# Side-chain substitutions in a minibinder against a bacterial dehydrogenase

The starting design is a helical, 63-residue minibinder set against a bacterial D-isomer specific 2-hydroxyacid dehydrogenase catalytic domain-containing protein. All structures and substitution effects here come from computer prediction, with nothing measured in a laboratory.

Target sequence: MIRILIADRLSAKTMDLLNEIPEFETSEKIGLSSAQLQEEIKNADALIISGSMPLSEEILNQGGDLKLIVRSSGGSGPIDTAAAQSKNIEIRTAEGHHTAQSGEKLEETIEIDVIAILKEFFNV

Starting design: MSLFEEFLRSQGWSREDFLRRVRRLYEFYARKGASFREFLRSMRRRYIPRFLRFLREYRRRHQ

In silico complex, binder last:
Amino acid sequence: MIRILIADRLSAKTMDLLNEIPEFETSEKIGLSSAQLQEEIKNADALIISGSMPLSEEILNQGGDLKLIVRSSGGSGPIDTAAAQSKNIEIRTAEGHHTAQSGEKLEETIEIDVIAILKEFFNV
Amino acid sequence: MSLFEEFLRSQGWSREDFLRRVRRLYEFYARKGASFREFLRSMRRRYIPRFLRFLREYRRRHQ
Repeated sequence: MIRILIADRLSAKTMDLLNEIPEFETSEKIGLSSAQLQEEIKNADALIISGSMPLSEEILNQGGDLKLIVRSSGGSGPIDTAAAQSKNIEIRTAEGHHTAQSGEKLEETIEIDVIAILKEFFNV
Repeated sequence: MSLFEEFLRSQGWSREDFLRRVRRLYEFYARKGASFREFLRSMRRRYIPRFLRFLREYRRRHQ
């Protein structure tokens, strides 16, 4: 069972798709403070979080079983990459796809990327 | 058509599609040695929110 902490809001459609995957056990917890996040990631294998959320060494040290962080939205939150590397935590950003017609990133392609990253990383 | 059948239709599922999804989940939990209670909790977590969204939409259309 792969425990996925969803700390950035995903569409109802995306949550439904994730819940179709038996290997994934999702827990949706939106609006966590830094202290609450540190407590919640102790029991997670993957974290889905806003790209604006800082990923400090303090936070990353709490994720004893954490293997993957997916940044599900844009932003410039700083990442302690050395801390992530030392804890063997992979950090991915869900980038989505721009349509040829608009050049704007489609929000639904970002969430499709979230699902794809999770499935690829955990070999599901 | 029953309310349950309308729900399945809203999800793009036949009755057989739904039963297949439930069977796959049950078999997964059985393979990992989970209790039947754990399986039922998983079923509720995955499907109750979808059903409640359907009911909310159904009521809106029929008011």

On the binder's second helix, Leu25, Phe28 and Tyr29 cover a patch formed by target Met1, Pro22 and Glu23, while Arg21 forms a salt bridge with target Glu20. On its third helix, Arg45 pairs with target Glu25, Arg50 with Asp16 and Glu20, and Arg53 with Asp16. Binder Arg46 hydrogen-bonds to the target backbone at Asn19, Ile21, Pro22 and Phe24.

## Design 1: Gln11 to Lys

Replacing Gln11 with Lys in the binder's first helix weakens predicted binding. Gln11 has no steady target contact, whereas Lys11 forms a salt bridge with target Asp16. Binder Trp13 and Tyr47 also reach target Glu20, but Arg53 loses target Ala12 and Asp16, and Arg46 stops packing on target Asn19. The lysine may be competing with Arg53 for one carboxylate. The starting design stays.

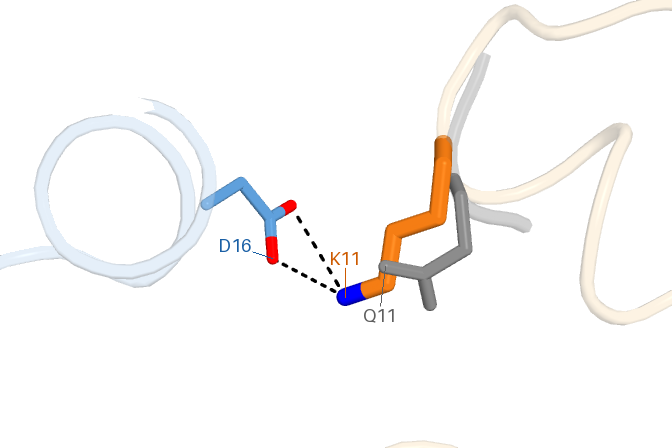
Gln11 to Lys near target Asp16, with the old binder laid onto the new pose; old side chains are gray, new ones orange and target residues blue. Here and below, any dashes link polar atoms that lie close in one sampled model; only those that persist from model to model count as bonds in the text.

## Design 2: Phe7 to Trp, Phe28 to Val, Tyr29 to Phe

With these three substitutions, predicted affinity increases. Binder position 7 has no steady target contact before or after. Val28 keeps target Met1 and Pro22 but gives up Glu23, and Phe29 packs on Met1 as the tyrosine does. Binder Arg45 stops packing on target Glu25. Less bulk and one fewer hydroxyl may suit the nonpolar patch, though no substitution can be credited individually. This becomes the best design so far.

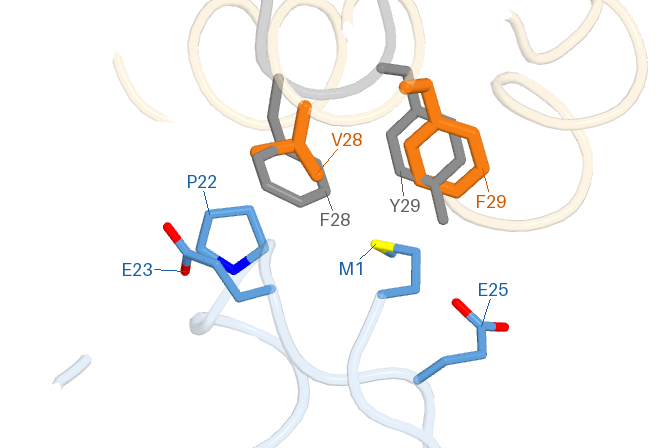
Phe28 to Val and Tyr29 to Phe, with target Met1, Pro22, Glu23 and Glu25.

## Design 3: Phe36 to Tyr

Predicted binding is weaker with Tyr in place of Phe36, in the binder's third helix. Neither side chain makes steady contact with the target, so the contacts do not explain the loss. Phe36 is retained.

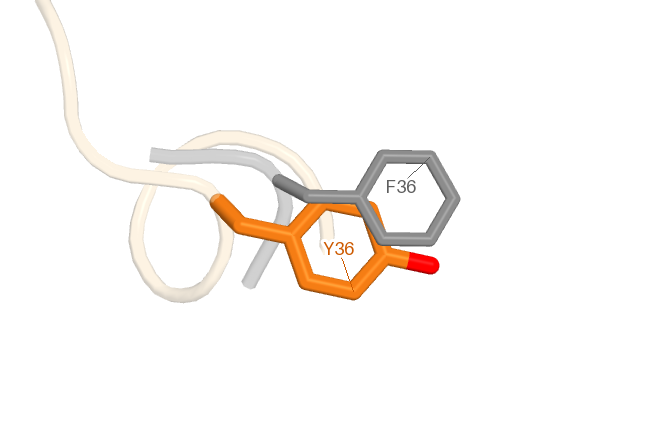
Phe36 to Tyr, with no target residue near enough to draw.

## Design 4: Arg50 to Met

Changing binder Arg50 to Met sharply decreases predicted affinity. Methionine still packs against target Asp16, but it is uncharged, and the salt bridges to Asp16 and Glu20 both disappear. Packing alone appears to be a poor replacement for a positive charge between two carboxylates. Design 2 remains the best design so far.

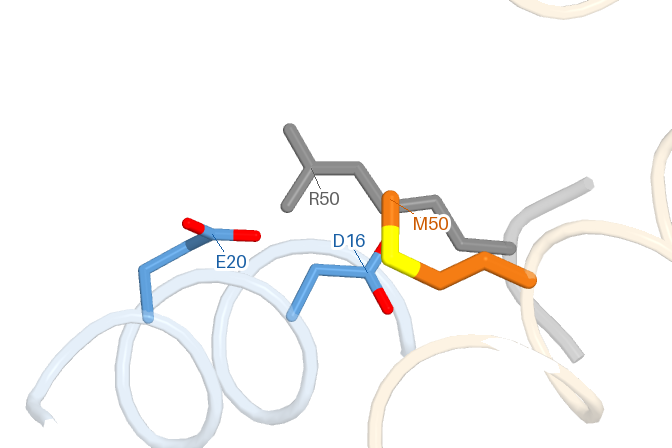
Arg50 to Met beside target Asp16 and Glu20.

## Design 5: Phe29 to Glu, Arg53 to Leu

This pair makes predicted binding much weaker, and the binder can no longer be placed reliably. Glu29 puts a charge where the phenylalanine rests on target Met1. Leu53 might preserve packing on target Ala12 but cannot form a salt bridge with Asp16. Either could be responsible, and neither is kept.

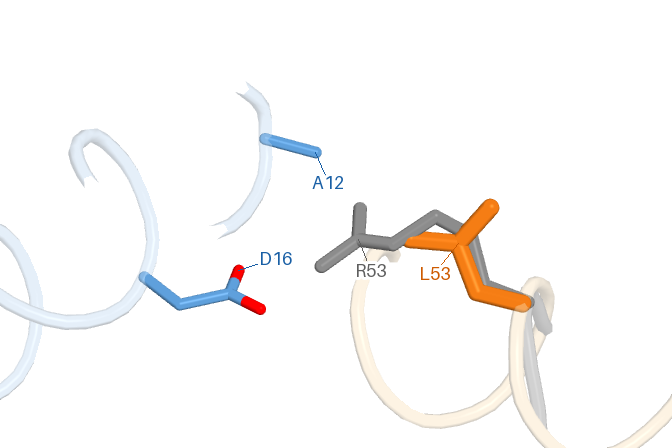
Arg53 to Leu with target Ala12 and Asp16, the variant laid onto the earlier design's pose.

## Design 6: Lys32 to His, Arg45 to Tyr, Arg53 to Trp

Predicted affinity decreases steeply with this combination, leaving the pose uncertain. In Design 2, binder Lys32 packs on target Met1, Arg45 hydrogen-bonds to target Asn19 and Thr26 and pairs with Glu25, and Arg53 pairs with target Asp16. Three flexible cations become largely neutral rings, so both lost charge and poor fit are plausible causes. All three substitutions are dropped.

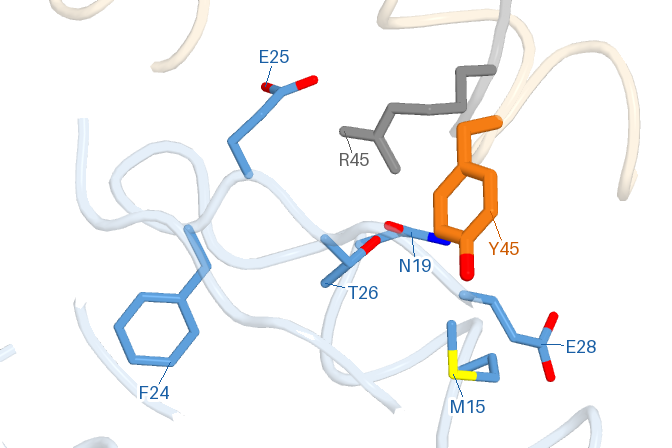
Arg45 to Tyr near target Asn19, Glu25 and Thr26, overlaid on the earlier design's pose.

## Design 7: Arg21 to Gln, Arg24 to Val, Arg45 to Lys

Replacing these three binder arginines gives far weaker predicted binding, and no dependable pose emerges. Gln21 lacks the charge that pairs with target Glu20, and Val24 may be too short to reach target Pro22 as Arg24 does. Lys45 keeps its charge but has fewer hydrogen-bond donors for target Asn19 and Thr26. The effects cannot be separated, and Design 2 stands.

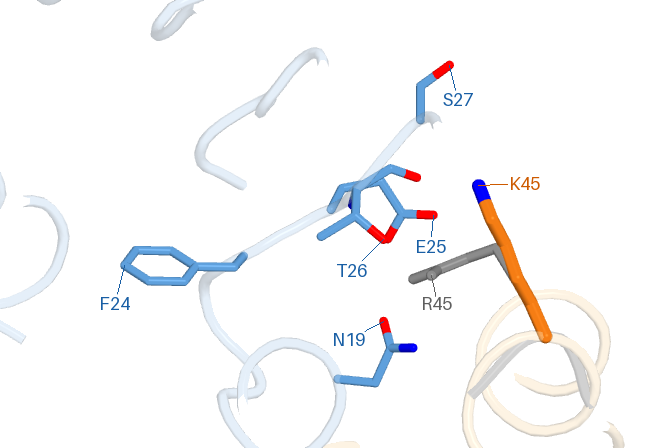
Arg45 to Lys near target Asn19, Glu25 and Thr26, shown in the earlier design's pose.

## Design 8: Leu25 to Tyr, Arg45 to Ser, Arg46 to Asp

Together these cause a large decrease in predicted affinity, with the binder's position unresolved. Tyr25 adds bulk where leucine meets target Pro22, and Ser45 greatly shortens a polar contact residue. Asp46 cannot donate arginine's hydrogen bonds to the target backbone and may repel target Glu25, which Arg46 pairs with in Design 2. That charge reversal is a likely but unisolated contributor. The set is discarded.

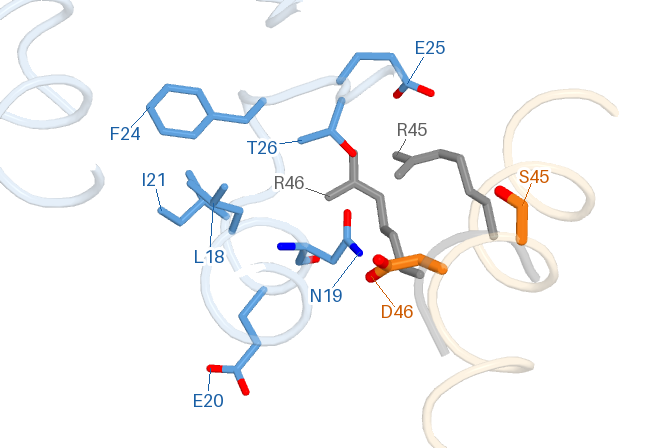
Arg46 to Asp and Arg45 to Ser along target Leu18 to Ile21 and Phe24 to Thr26, laid onto the earlier design's pose.

## Design 9: Leu25 to Val, Arg50 to Tyr

Predicted binding is much weaker for this pair, and the model settles on no clear arrangement. Val25 shortens the binder side chain that touches target Pro22, while Tyr50 removes the charge facing target Asp16 and Glu20. Design 4 suggests that losing this charge could be enough, so little is learned about the valine. The pair is not carried forward.

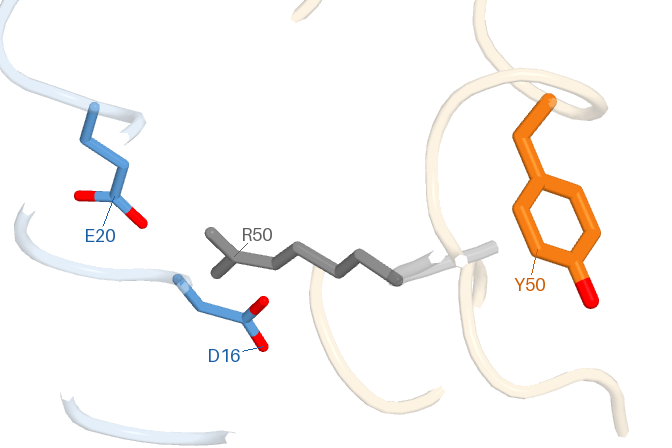
Arg50 to Tyr with target Asp16 and Glu20, superposed on the earlier design's pose.

## Design 10: Arg46 to Met

On its own, Arg46 to Met greatly decreases predicted affinity and leaves the docking uncertain. The binder's arginine hydrogen-bonds to the backbone of target Asn19, Ile21 and Phe24 and forms a salt bridge with Glu25. Methionine offers a long chain but neither donors nor charge, which suggests that these polar contacts anchor the binder. Arg46 stays.

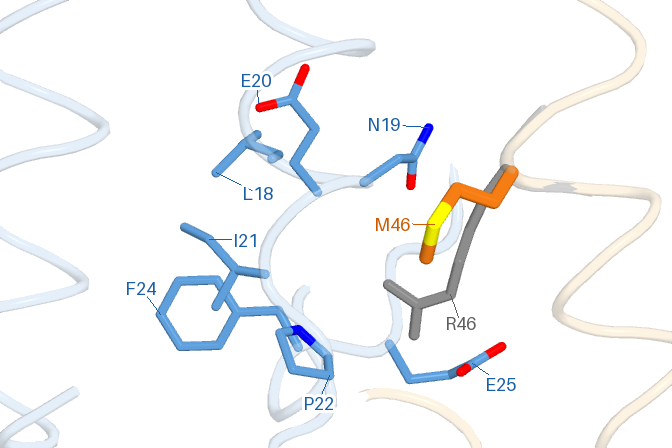
Arg46 to Met beside target Leu18 to Pro22, Phe24 and Glu25, placed in the earlier design's pose.

## Design 11: Val28 to Phe, Phe36 to Asp

Restoring Phe28 while introducing Asp36 weakens predicted binding. The larger ring regains target Glu23, and binder Arg45 again packs on target Glu25, so added contact does not ensure a gain. Asp36 has no steady target contact and might act through the binder's own fold, but the cause is unresolved. Design 2 is still the best design so far.

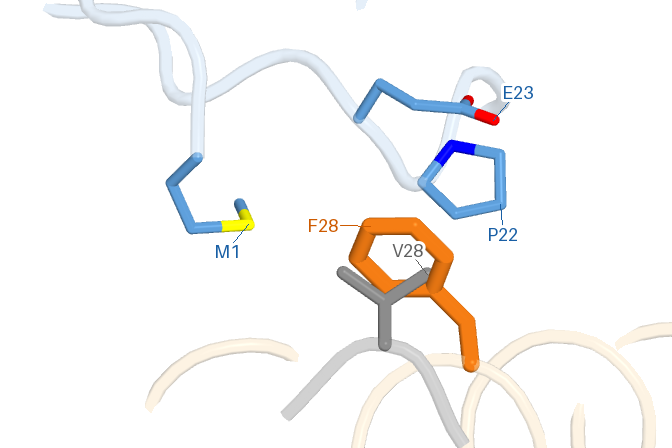
Val28 to Phe against target Met1, Pro22 and Glu23.

## Design 12: Val28 to Phe, Phe29 to Tyr, Arg50 to Met

Predicted affinity decreases sharply with these three, and the complex is poorly defined. The first two return the binder's starting residues to the patch around target Met1. The third removes the charge that pairs with target Asp16 and Glu20. Since Met50 alone is very costly, it probably accounts for much of the loss. None is retained.

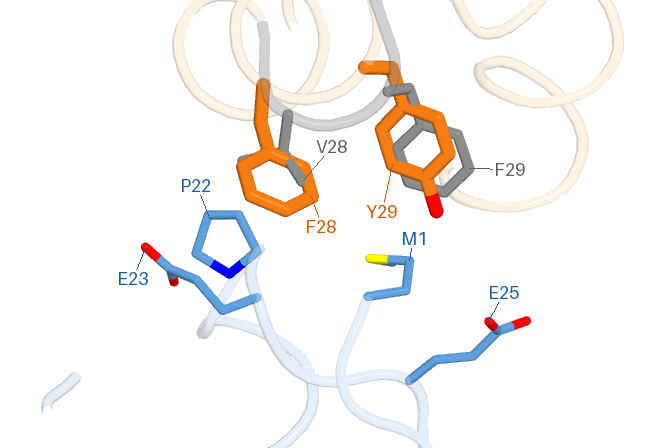
Val28 to Phe and Phe29 to Tyr, with target Met1, Pro22, Glu23 and Glu25.

## Design 13: Arg45 to His, His62 to Asn

This pair strengthens predicted binding. Binder Arg45 spreads its contacts over target Asn19, Glu25 and Thr26, whereas His45 hydrogen-bonds to both the backbone and side chain of Thr26. A compact polar ring may fit this strand well enough to offset the lost salt bridge. Binder position 62 has no steady target contact either way, although an indirect contribution is possible. This is now the best design so far.

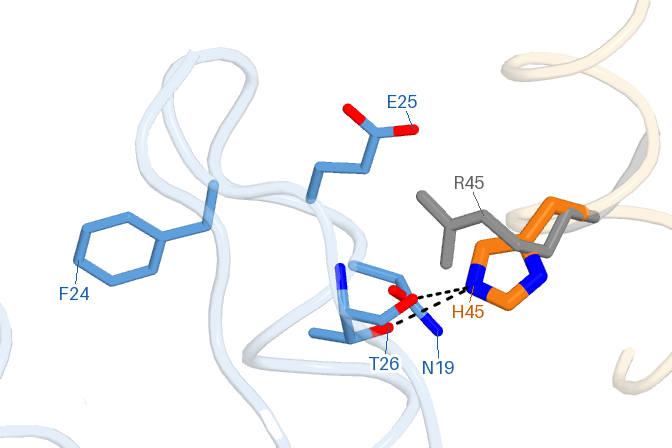
Arg45 to His with target Asn19, Phe24, Glu25 and Thr26.

## Design 14: Arg50 to Met

Introduced into Design 13, Arg50 to Met makes predicted binding far weaker, this time without a reliable pose. The binder again loses the charge facing target Asp16 and Glu20, and His45 and Asn62 do not appear to compensate. Arg50 is kept.

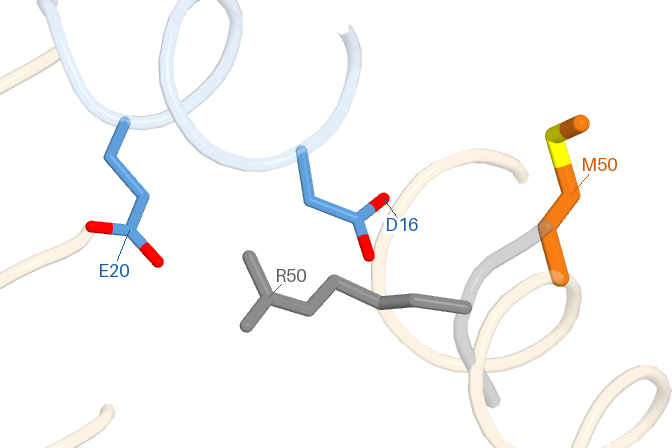
Arg50 to Met near target Asp16 and Glu20, laid onto the earlier design's pose.

## Design 15: Gln11 to Lys, Arg50 to Met

Combining Lys11 with Met50 produces a large decrease in predicted affinity, and the binder's placement is uncertain. Although Lys11 reaches target Asp16 in Design 1, it does not make up for the missing arginine here. The location of the positive charge seems to matter, since the binder's net charge is unchanged. Design 13 stands.

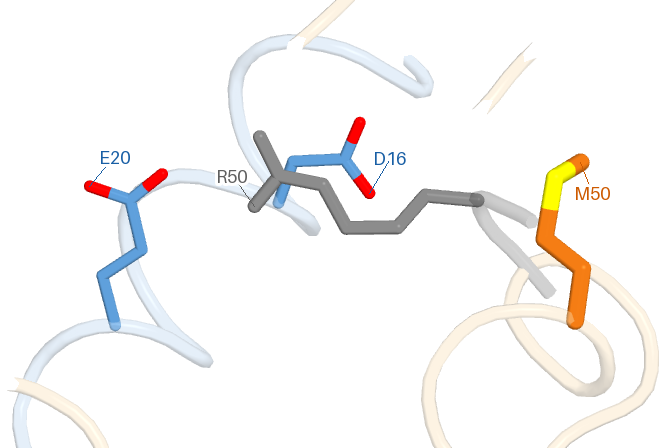
Arg50 to Met with target Asp16 and Glu20, overlaid on the earlier design's pose.

## Design 16: Leu25 to Val

Predicted affinity increases when binder Leu25 alone becomes Val. The valine still packs on target Pro22. Binder Val28 now reaches target Glu23, while binder Arg24 loses a salt bridge to that residue. The smaller side chain may let the second helix sit more snugly on the loop, and the result points to Tyr50 as the likely liability in Design 9. Val25 is carried forward.

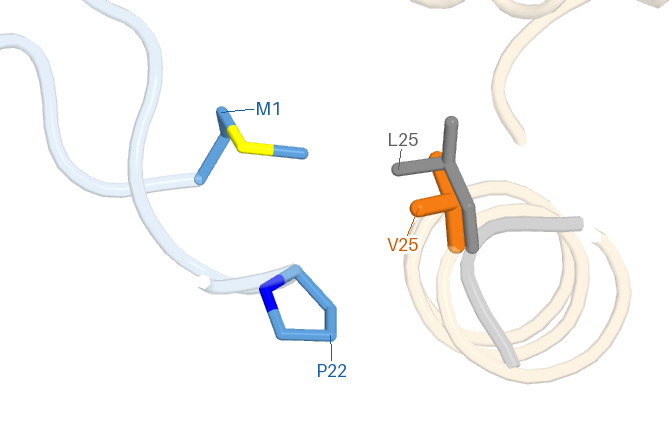
Leu25 to Val with target Met1 and Pro22.

## Design 17: Arg21 to Asn

With Asn replacing binder Arg21, predicted binding is much weaker. The short, neutral amide only grazes target Glu20, where arginine forms a salt bridge. The binder shifts, and its Val28 loses target Glu23, suggesting that the salt bridge helps position the second helix. Arg21 is retained.

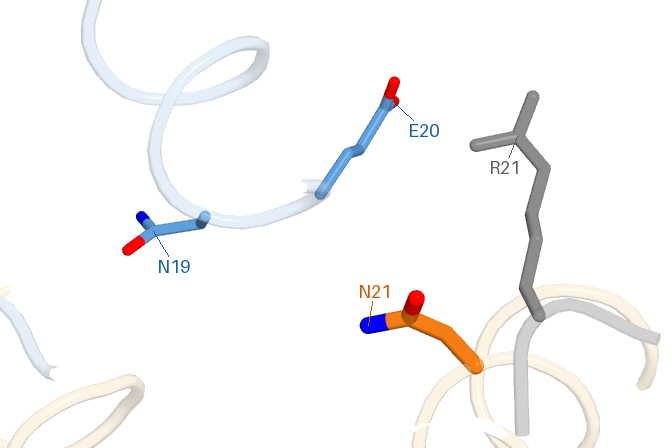
Arg21 to Asn beside target Asn19 and Glu20.

## What the predictions favor

Design 16 is the best overall, with a confidently modelled interface and much stronger predicted binding than the starting design. It carries Phe7 to Trp, Leu25 to Val, Phe28 to Val, Tyr29 to Phe, Arg45 to His and His62 to Asn.

Final design: MSLFEEWLRSQGWSREDFLRRVRRVYEVFARKGASFREFLRSMRHRYIPRFLRFLREYRRRNQ

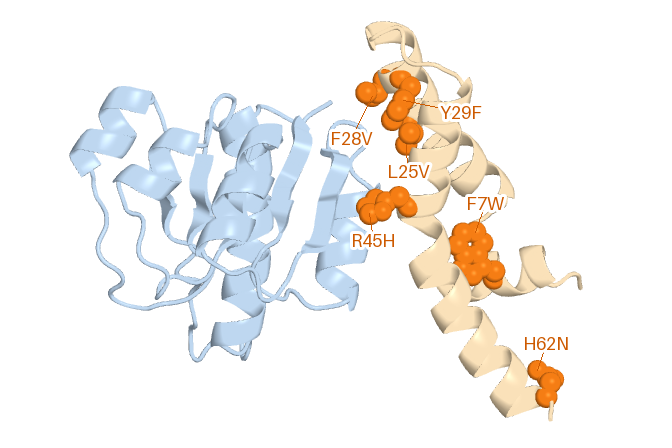
The final complex, with the target pale blue, the binder pale orange and side chains that differ from the start as orange spheres.

The predictions favor long, positively charged side chains against the target's acidic helix. Binder Arg50 pairs with target Asp16 and Glu20, Arg21 with Glu20, and Arg53 with Asp16, although Arg53 is never changed alone. They also favor hydrogen-bond donors along the adjoining target loop and strand, with binder Arg46 on the backbone of Asn19, Ile21, Pro22 and Phe24, and binder His45 on Thr26.

Over target Met1 and Pro22, the favored surface is nonpolar and modest in bulk: binder Val25, Val28 and Phe29, flanked by Arg24 and Lys32. Only the benefit of Val25 is isolated.

The main substitutions to avoid are neutral residues at binder positions 21, 46 and 50. The predictions also disfavor a lysine at binder position 11, which may compete for target Asp16, and replacement of binder Phe36, even though it has no steady contact with the target.